Scientist: How does a binder cover exposed tryptophans and a leucine when acidic and basic side chains lie all around them? That is the problem at this site on a bacterial response regulatory domain-containing protein.

The target sequence is: MAAPDRSLRLLVYSDNPRTREAVRLALGKRVHPELPELDYLEVATAPMVIKQLDAGGFDLAILDGEATPAGGMGLAKQIKDEISDPPPIVVLTGRPDDAWLASWSRAEAAVPHPIDPIRLGEAVVPLLRHAAQ

The starting minibinder, 66 residues long, is: MSFKELIEAIVELGIKLLELTDNEKEKREYIEILNYMEKNKDSEEYYRKFKIFYKYLKRKLKKALR

A model of the two together, with the target as the first chain:
Amino acid sequence: MAAPDRSLRLLVYSDNPRTREAVRLALGKRVHPELPELDYLEVATAPMVIKQLDAGGFDLAILDGEATPAGGMGLAKQIKDEISDPPPIVVLTGRPDDAWLASWSRAEAAVPHPIDPIRLGEAVVPLLRHAAQ
Amino acid sequence: MSFKELIEAIVELGIKLLELTDNEKEKREYIEILNYMEKNKDSEEYYRKFKIFYKYLKRKLKKALR
């Protein structure tokens, strides 16, 4: 069991600032009483996602599958293929039939739009427990 | 690019990648893409998803040829 003093760092990617805000509000400062507080870095572009994740230090990435010009599912696949120790990835899906694409991307979880705080928390908490160690 | 042209481009990229890569995991992933496409090639609603495959395979080929 880990008892870290540090926050858990989350990268949140979408070109839409309302989507990023919805994620932050849904998970809040502390998503579960047994976990450290969350520290968000919001990112609006795919090149910056790659730059930040390549630098490291993130416990989770949440990628908007509806983002433009680069959707989160293709980006998740690129991250899993190319970054040597990527964090767990949650993709936000826009269509019911995106399940195969989300699986193909190697994301650890998929949560559909519109963002439901309960569903997002349920996807995120187990991944953060593993990261917190 | 038309839906049929997109499919043809994906097949061409997939074949080239299968010839170039020695990585068995990568081969299985390319075959998985081609199989998924074959199952859905008659439904133009898949254009968005096939564009994602096209961009992914183009990137992989570019890296394989560097």

Colleague: It has to match both the greasy patch and its charged rim. All the structures and outcomes here are computed, with no experiments behind them.

At the start, binder helix 2 lays E32 and Y36 against target W100, and I33 against target W104. From helix 3, I52, F53 and Y56 share the target's W100, L101 and W104 patch. On one side, binder R48 and K49 pair with target D98 and D97 respectively. On the other, binder R59 and K60 pair with target E82 and D81. Each round makes a swap in the best design so far, which we call the template.

Scientist: Does R59Q weaken or strengthen the association with the target?

Colleague: It weakens it, in the prediction. Binder R59 lies against target Q78 and forms a salt bridge with E82, whereas glutamine only grazes them. Binder K63 picks up a bridge to E82, but that apparently cannot replace the arginine's contacts.

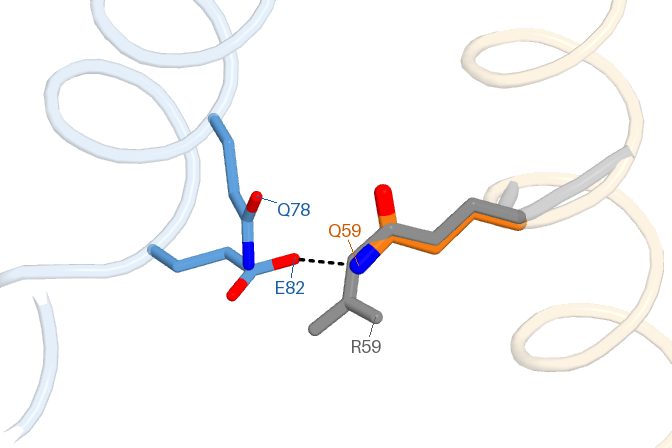
R59Q beside target Q78 and E82, with the old side chain gray, the new one orange and target residues blue. Here and below, any dashes link polar atoms that lie close in one sampled model; only those that persist from model to model count as bonds in the text.

Scientist: Suppose K49R goes in. What happens to binding?

Colleague: Predicted binding stays about level, so the template keeps lysine. On helix 3, that lysine engages the side chain and backbone of target D97. Arginine instead bridges to target E66 and D98 and rests against R95 and L101, while binder E45 gains a bridge to R95. The exchange seems roughly even.

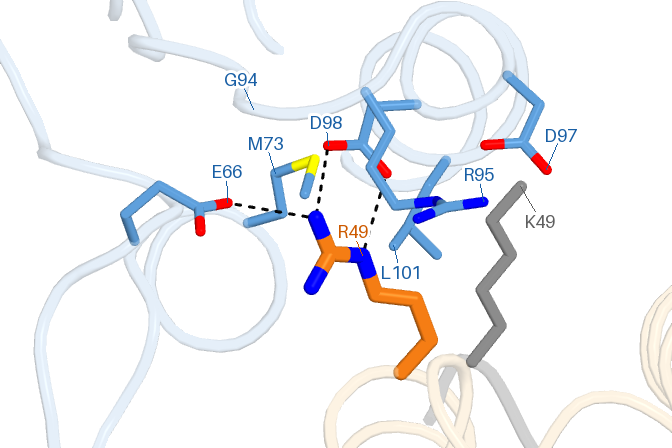
K49R with target E66, R95, D97, D98 and L101.

Scientist: Is R48F a gain-of-affinity swap?

Colleague: No, it reduces predicted affinity. Binder R48 sits near the like charge of target R95, but also rests against it and pairs with D98. Phenylalanine gives that up, only brushing target T68 and P69, and the binder shifts position. A hydrophobic ring probably has little to offer this polar edge.

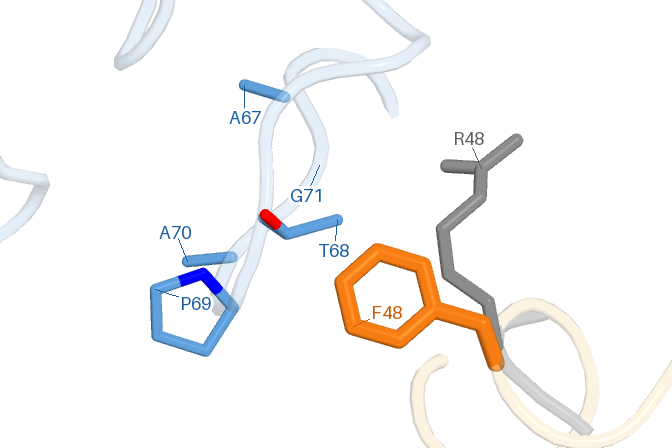
R48F near target T68 and P69, with the old binder laid onto the new pose.

Scientist: Following K60Q, how does the binder compare with the template?

Colleague: It is predicted to bind worse. The lysine on helix 3 forms a salt bridge with target D81, while neutral glutamine finds no lasting partner. Losing that charge pair is the likely cost.

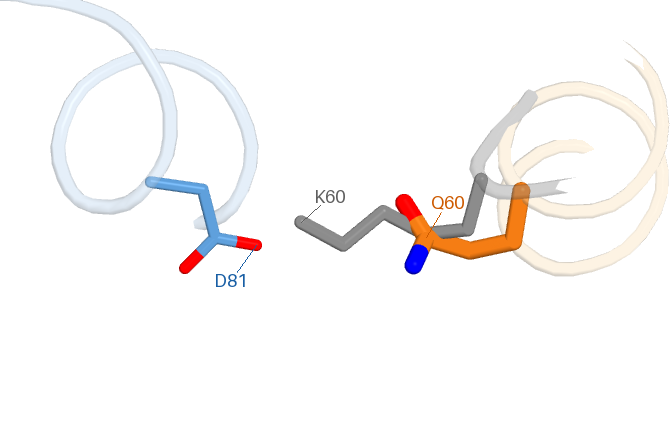
K60Q beside target D81.

Scientist: Characterise the effect of R59V on binding.

Colleague: Unfavourable: modelled binding suffers. The binder can no longer be placed reliably, so there are no new contacts to read. A short, branched, nonpolar side chain presumably cannot reproduce what arginine does at target Q78 and E82.

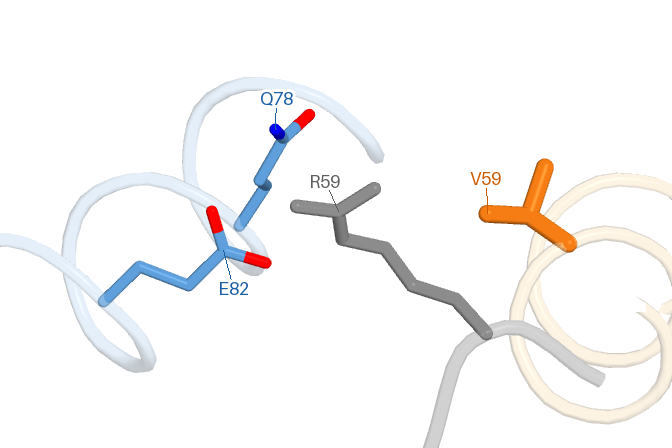
R59V with target Q78 and E82.

Scientist: Tell me what Y36F does to affinity.

Colleague: It lowers the computed affinity. Phenylalanine on helix 2 still lies against target W100, as tyrosine does, and binder R48 even gains a bridge to target E66. The missing hydroxyl may matter, but the contacts do not show why.

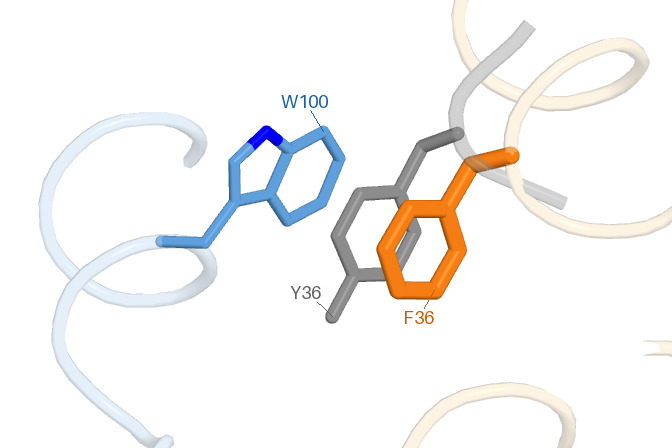
Y36F beside target W100.

Scientist: Does R59K strengthen or weaken the association?

Colleague: It weakens it greatly in the model, and no dependable binding arrangement emerges. Lysine keeps the positive charge but lacks arginine's flat, hydrogen-bonding guanidinium group. That suggests charge alone is insufficient beside target Q78 and E82.

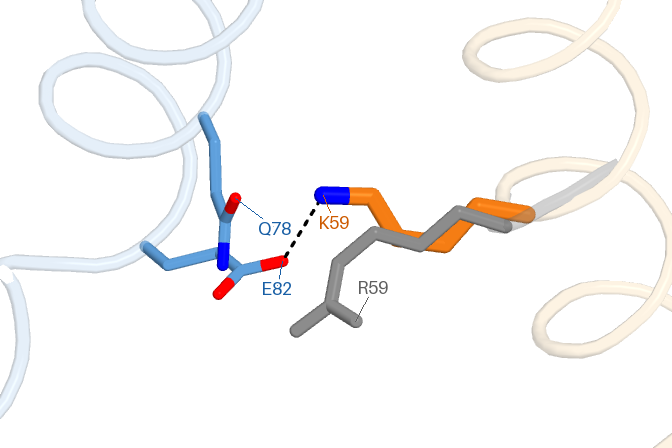
R59K with target Q78 and E82.

Scientist: If Y36L is introduced, what happens to binding?

Colleague: Predicted binding decreases. Leucine keeps the contact with target W100, but binder I33 loses its contact with W104, and new polar contacts from helix 3 apparently fail to compensate. Tyrosine's shape may seat helix 2 better across the tryptophans.

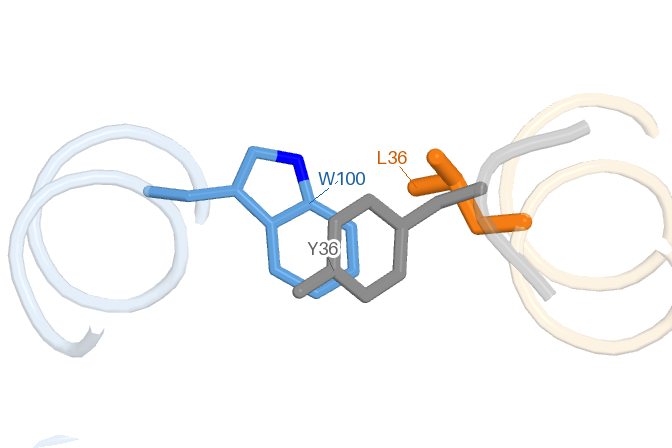
Y36L beside target W100.

Scientist: Is I33W a gain-of-affinity swap?

Colleague: No, expected affinity falls. The isoleucine on helix 2 fits against target W104, and with tryptophan there the binder's placement becomes uncertain. The double ring may be too bulky for the space.

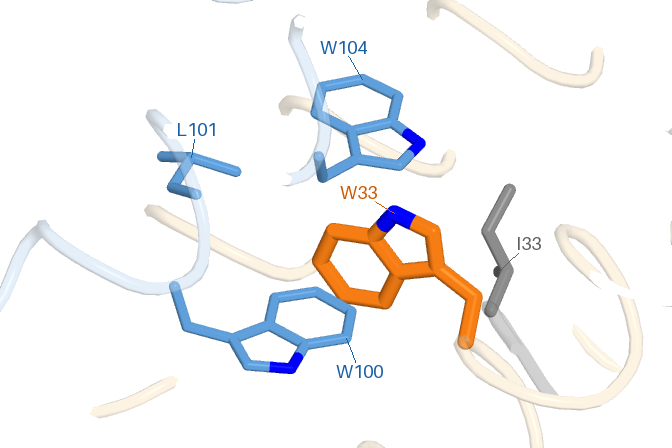
I33W with target W100, L101 and W104.

Scientist: After R59Y, how does the binder compare with the template?

Colleague: It binds worse in the prediction, with no trustworthy geometry to inspect. My inference is that the large phenol ring cannot match arginine's fit along target Q78 while also engaging E82.

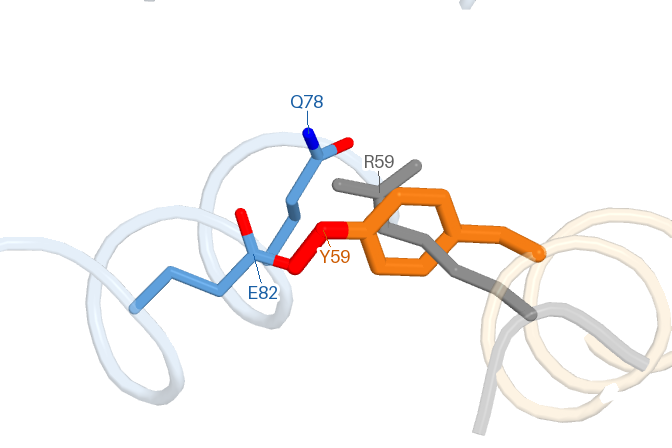
R59Y with target Q78 and E82.

Scientist: How would you characterise the effect of E45S?

Colleague: Favourable: predicted binding improves, and this becomes the template. The glutamate on helix 3 has no persistent target contact, and serine only skims target R95, so direct contacts do not explain the gain. Removing a negative charge in the neighbourhood of target D97 and D98 might help.

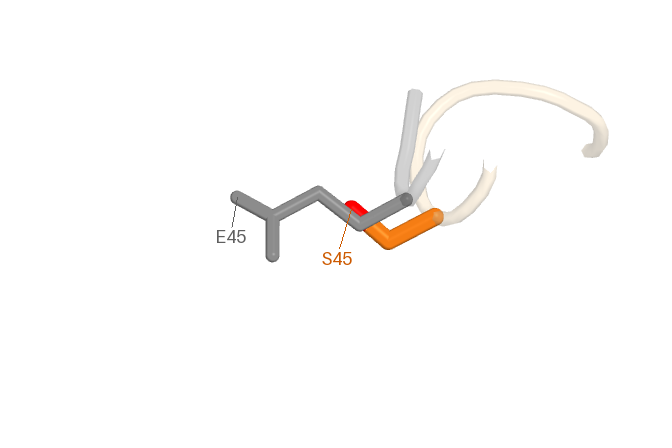
E45S on the binder, with no target residue close enough to be drawn.

Scientist: With S45 in place, tell me what Y36R does to affinity.

Colleague: It lowers predicted affinity. Arginine lies against target W100, as tyrosine does. A guanidinium group can stack favourably on an indole ring, but it seems a poorer partner here, for reasons the contacts leave open.

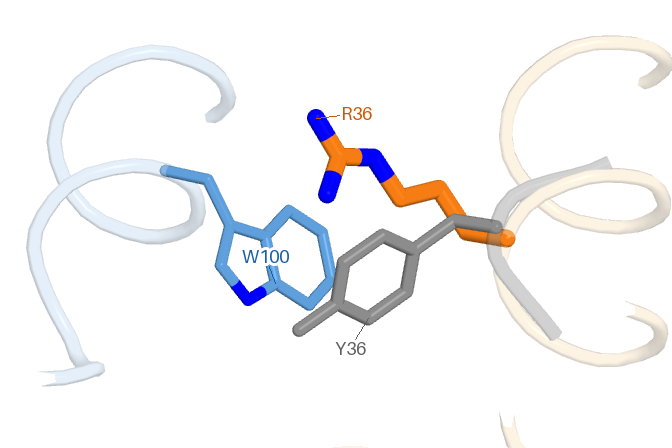
Y36R beside target W100.

Scientist: Does R59H weaken or strengthen the association?

Colleague: Neither, to any clear degree in the model, so the template keeps arginine. Histidine rests against target Q78 and E82, replacing the salt bridge with a hydrogen bond to E82. Elsewhere, binder Y56 gains a hydrogen bond to target K77, while binder F53 loses contact with target W104. Histidine and arginine both offer a flat group with nitrogen donors, which may be what suits this spot.

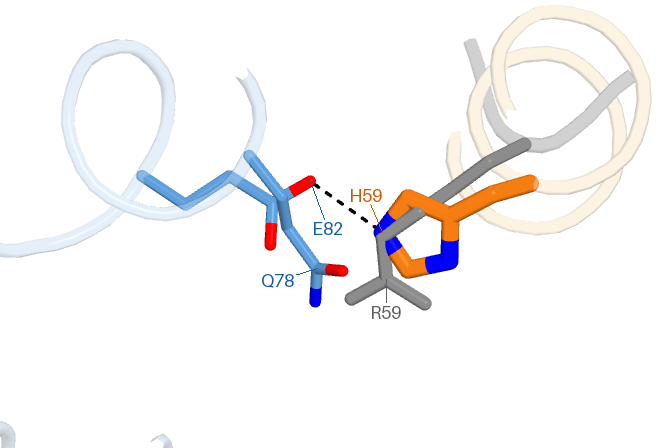
R59H with target Q78 and E82.

Scientist: Say this round introduces E32S. What happens to binding?

Colleague: Computed binding decreases. The glutamate on helix 2 lies along target W100, which serine hardly reaches. Even a charged side chain can cover a ring with its carbon stem, and that cover is probably what is lost.

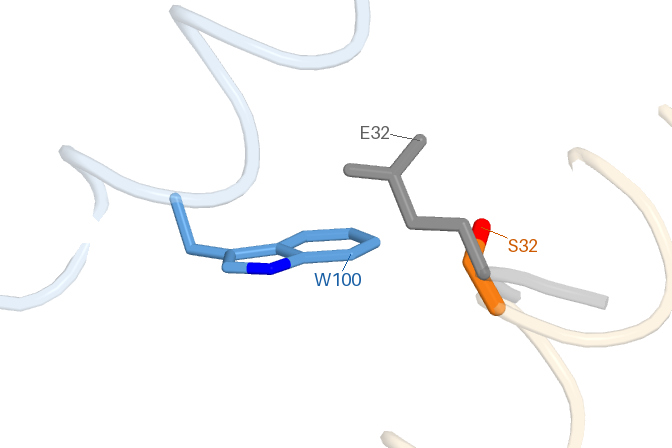
E32S beside target W100.

Scientist: Does Y36I count as a gain in affinity?

Colleague: No, modelled affinity drops. Isoleucine still meets target W100, and binder Y46 and K49 now touch that ring too, but binder F53 loses its contact with target L101. The branched side chain may rearrange the hydrophobic patch unfavourably.

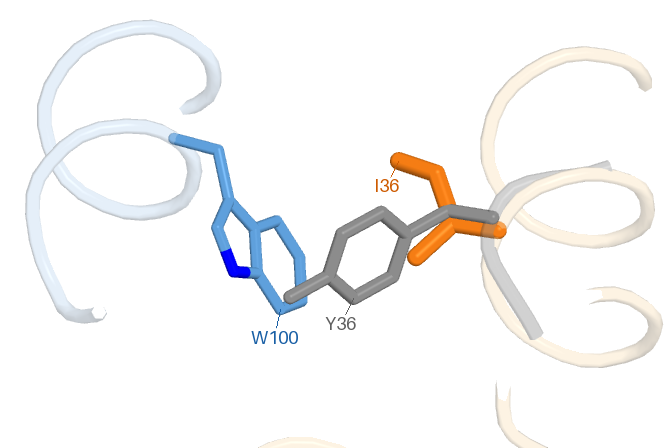
Y36I beside target W100.

Scientist: Following Y36W, how does binding compare with the template's?

Colleague: It is predicted to be far worse. Where tyrosine sits against target W100, tryptophan leaves the binder without a reliable placement. The larger ring may not fit, and being aromatic is evidently not enough.

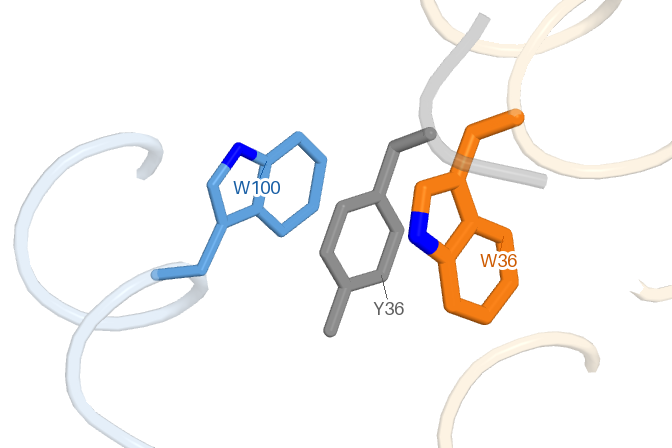
Y36W beside target W100.

Scientist: Characterise the effect of K49R on the template carrying S45.

Colleague: Strongly favourable: predicted binding improves by a large margin, and the swap is kept. Arginine again trades lysine's contacts with target D97 for salt bridges to E66 and D98, and lies against L101 and R95 despite the latter's like charge. Binder S45 gains a backbone hydrogen bond with target R95, and binder E29 engages target W104. Binder R48 loses its bridge to D98 but also escapes the charge of R95.

The same swap is about neutral with E45 present, so its benefit depends on serine at binder position 45. Arginine reaches the same partners either way, and serine may let the surrounding side chains settle better.

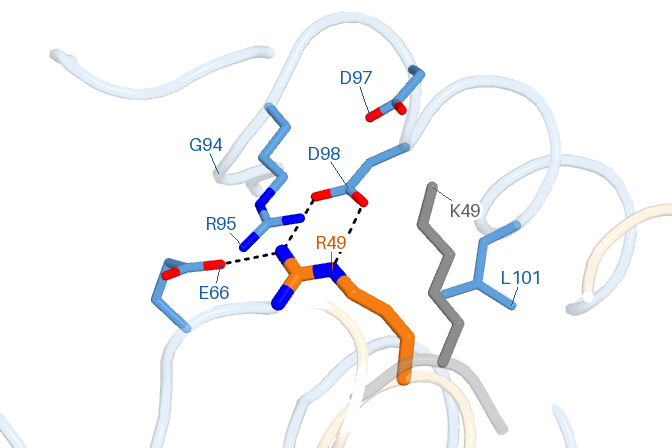
K49R with target E66, G94, R95, D97, D98 and L101.

Scientist: Which design comes out best overall?

Colleague: The one carrying E45S/K49R. It is predicted to bind far better than the start, and its interface is modelled with confidence.

Its sequence is: MSFKELIEAIVELGIKLLELTDNEKEKREYIEILNYMEKNKDSESYYRRFKIFYKYLKRKLKKALR

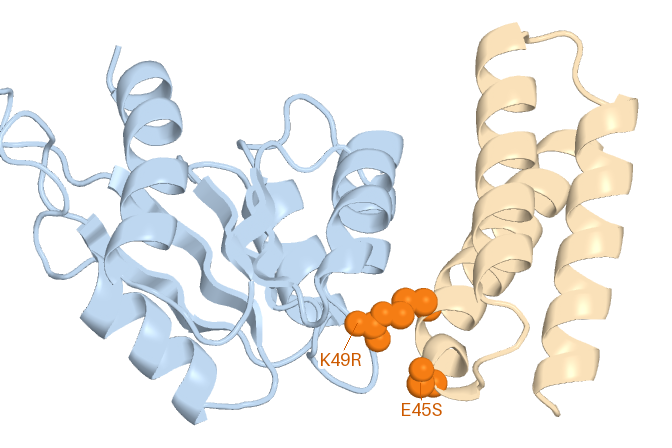
The whole final complex, with the target pale blue, the binder pale orange and the side chains that differ from the start as orange spheres.

Scientist: So what does this target want from a binder?

Colleague: The predictions favor a closely fitted cover over target W100, L101 and W104, supplied by binder E32, I33, Y36, I52, F53 and Y56. Position 36 does best with tyrosine among the residues tried, 33 prefers isoleucine to a bulky tryptophan, and 32 seems to need more reach than serine has. The roles of 52, 53 and 56 rest on contacts alone, as does that of binder E29, which links target K77 and W104.

Around target E66, R95 and D98, they favor arginine at binder position 49 together with a small, neutral serine at 45. Beside target Q78 and E82, they favor arginine at binder position 59, with histidine comparable. Lysine is preferred to glutamine at binder position 60, although its bridge to target D81 is absent from the final model.

They argue against phenylalanine at binder position 48, and against assuming that similar side chains are interchangeable: R59K keeps the charge, Y36F and Y36W keep an aromatic ring, and all lose predicted affinity.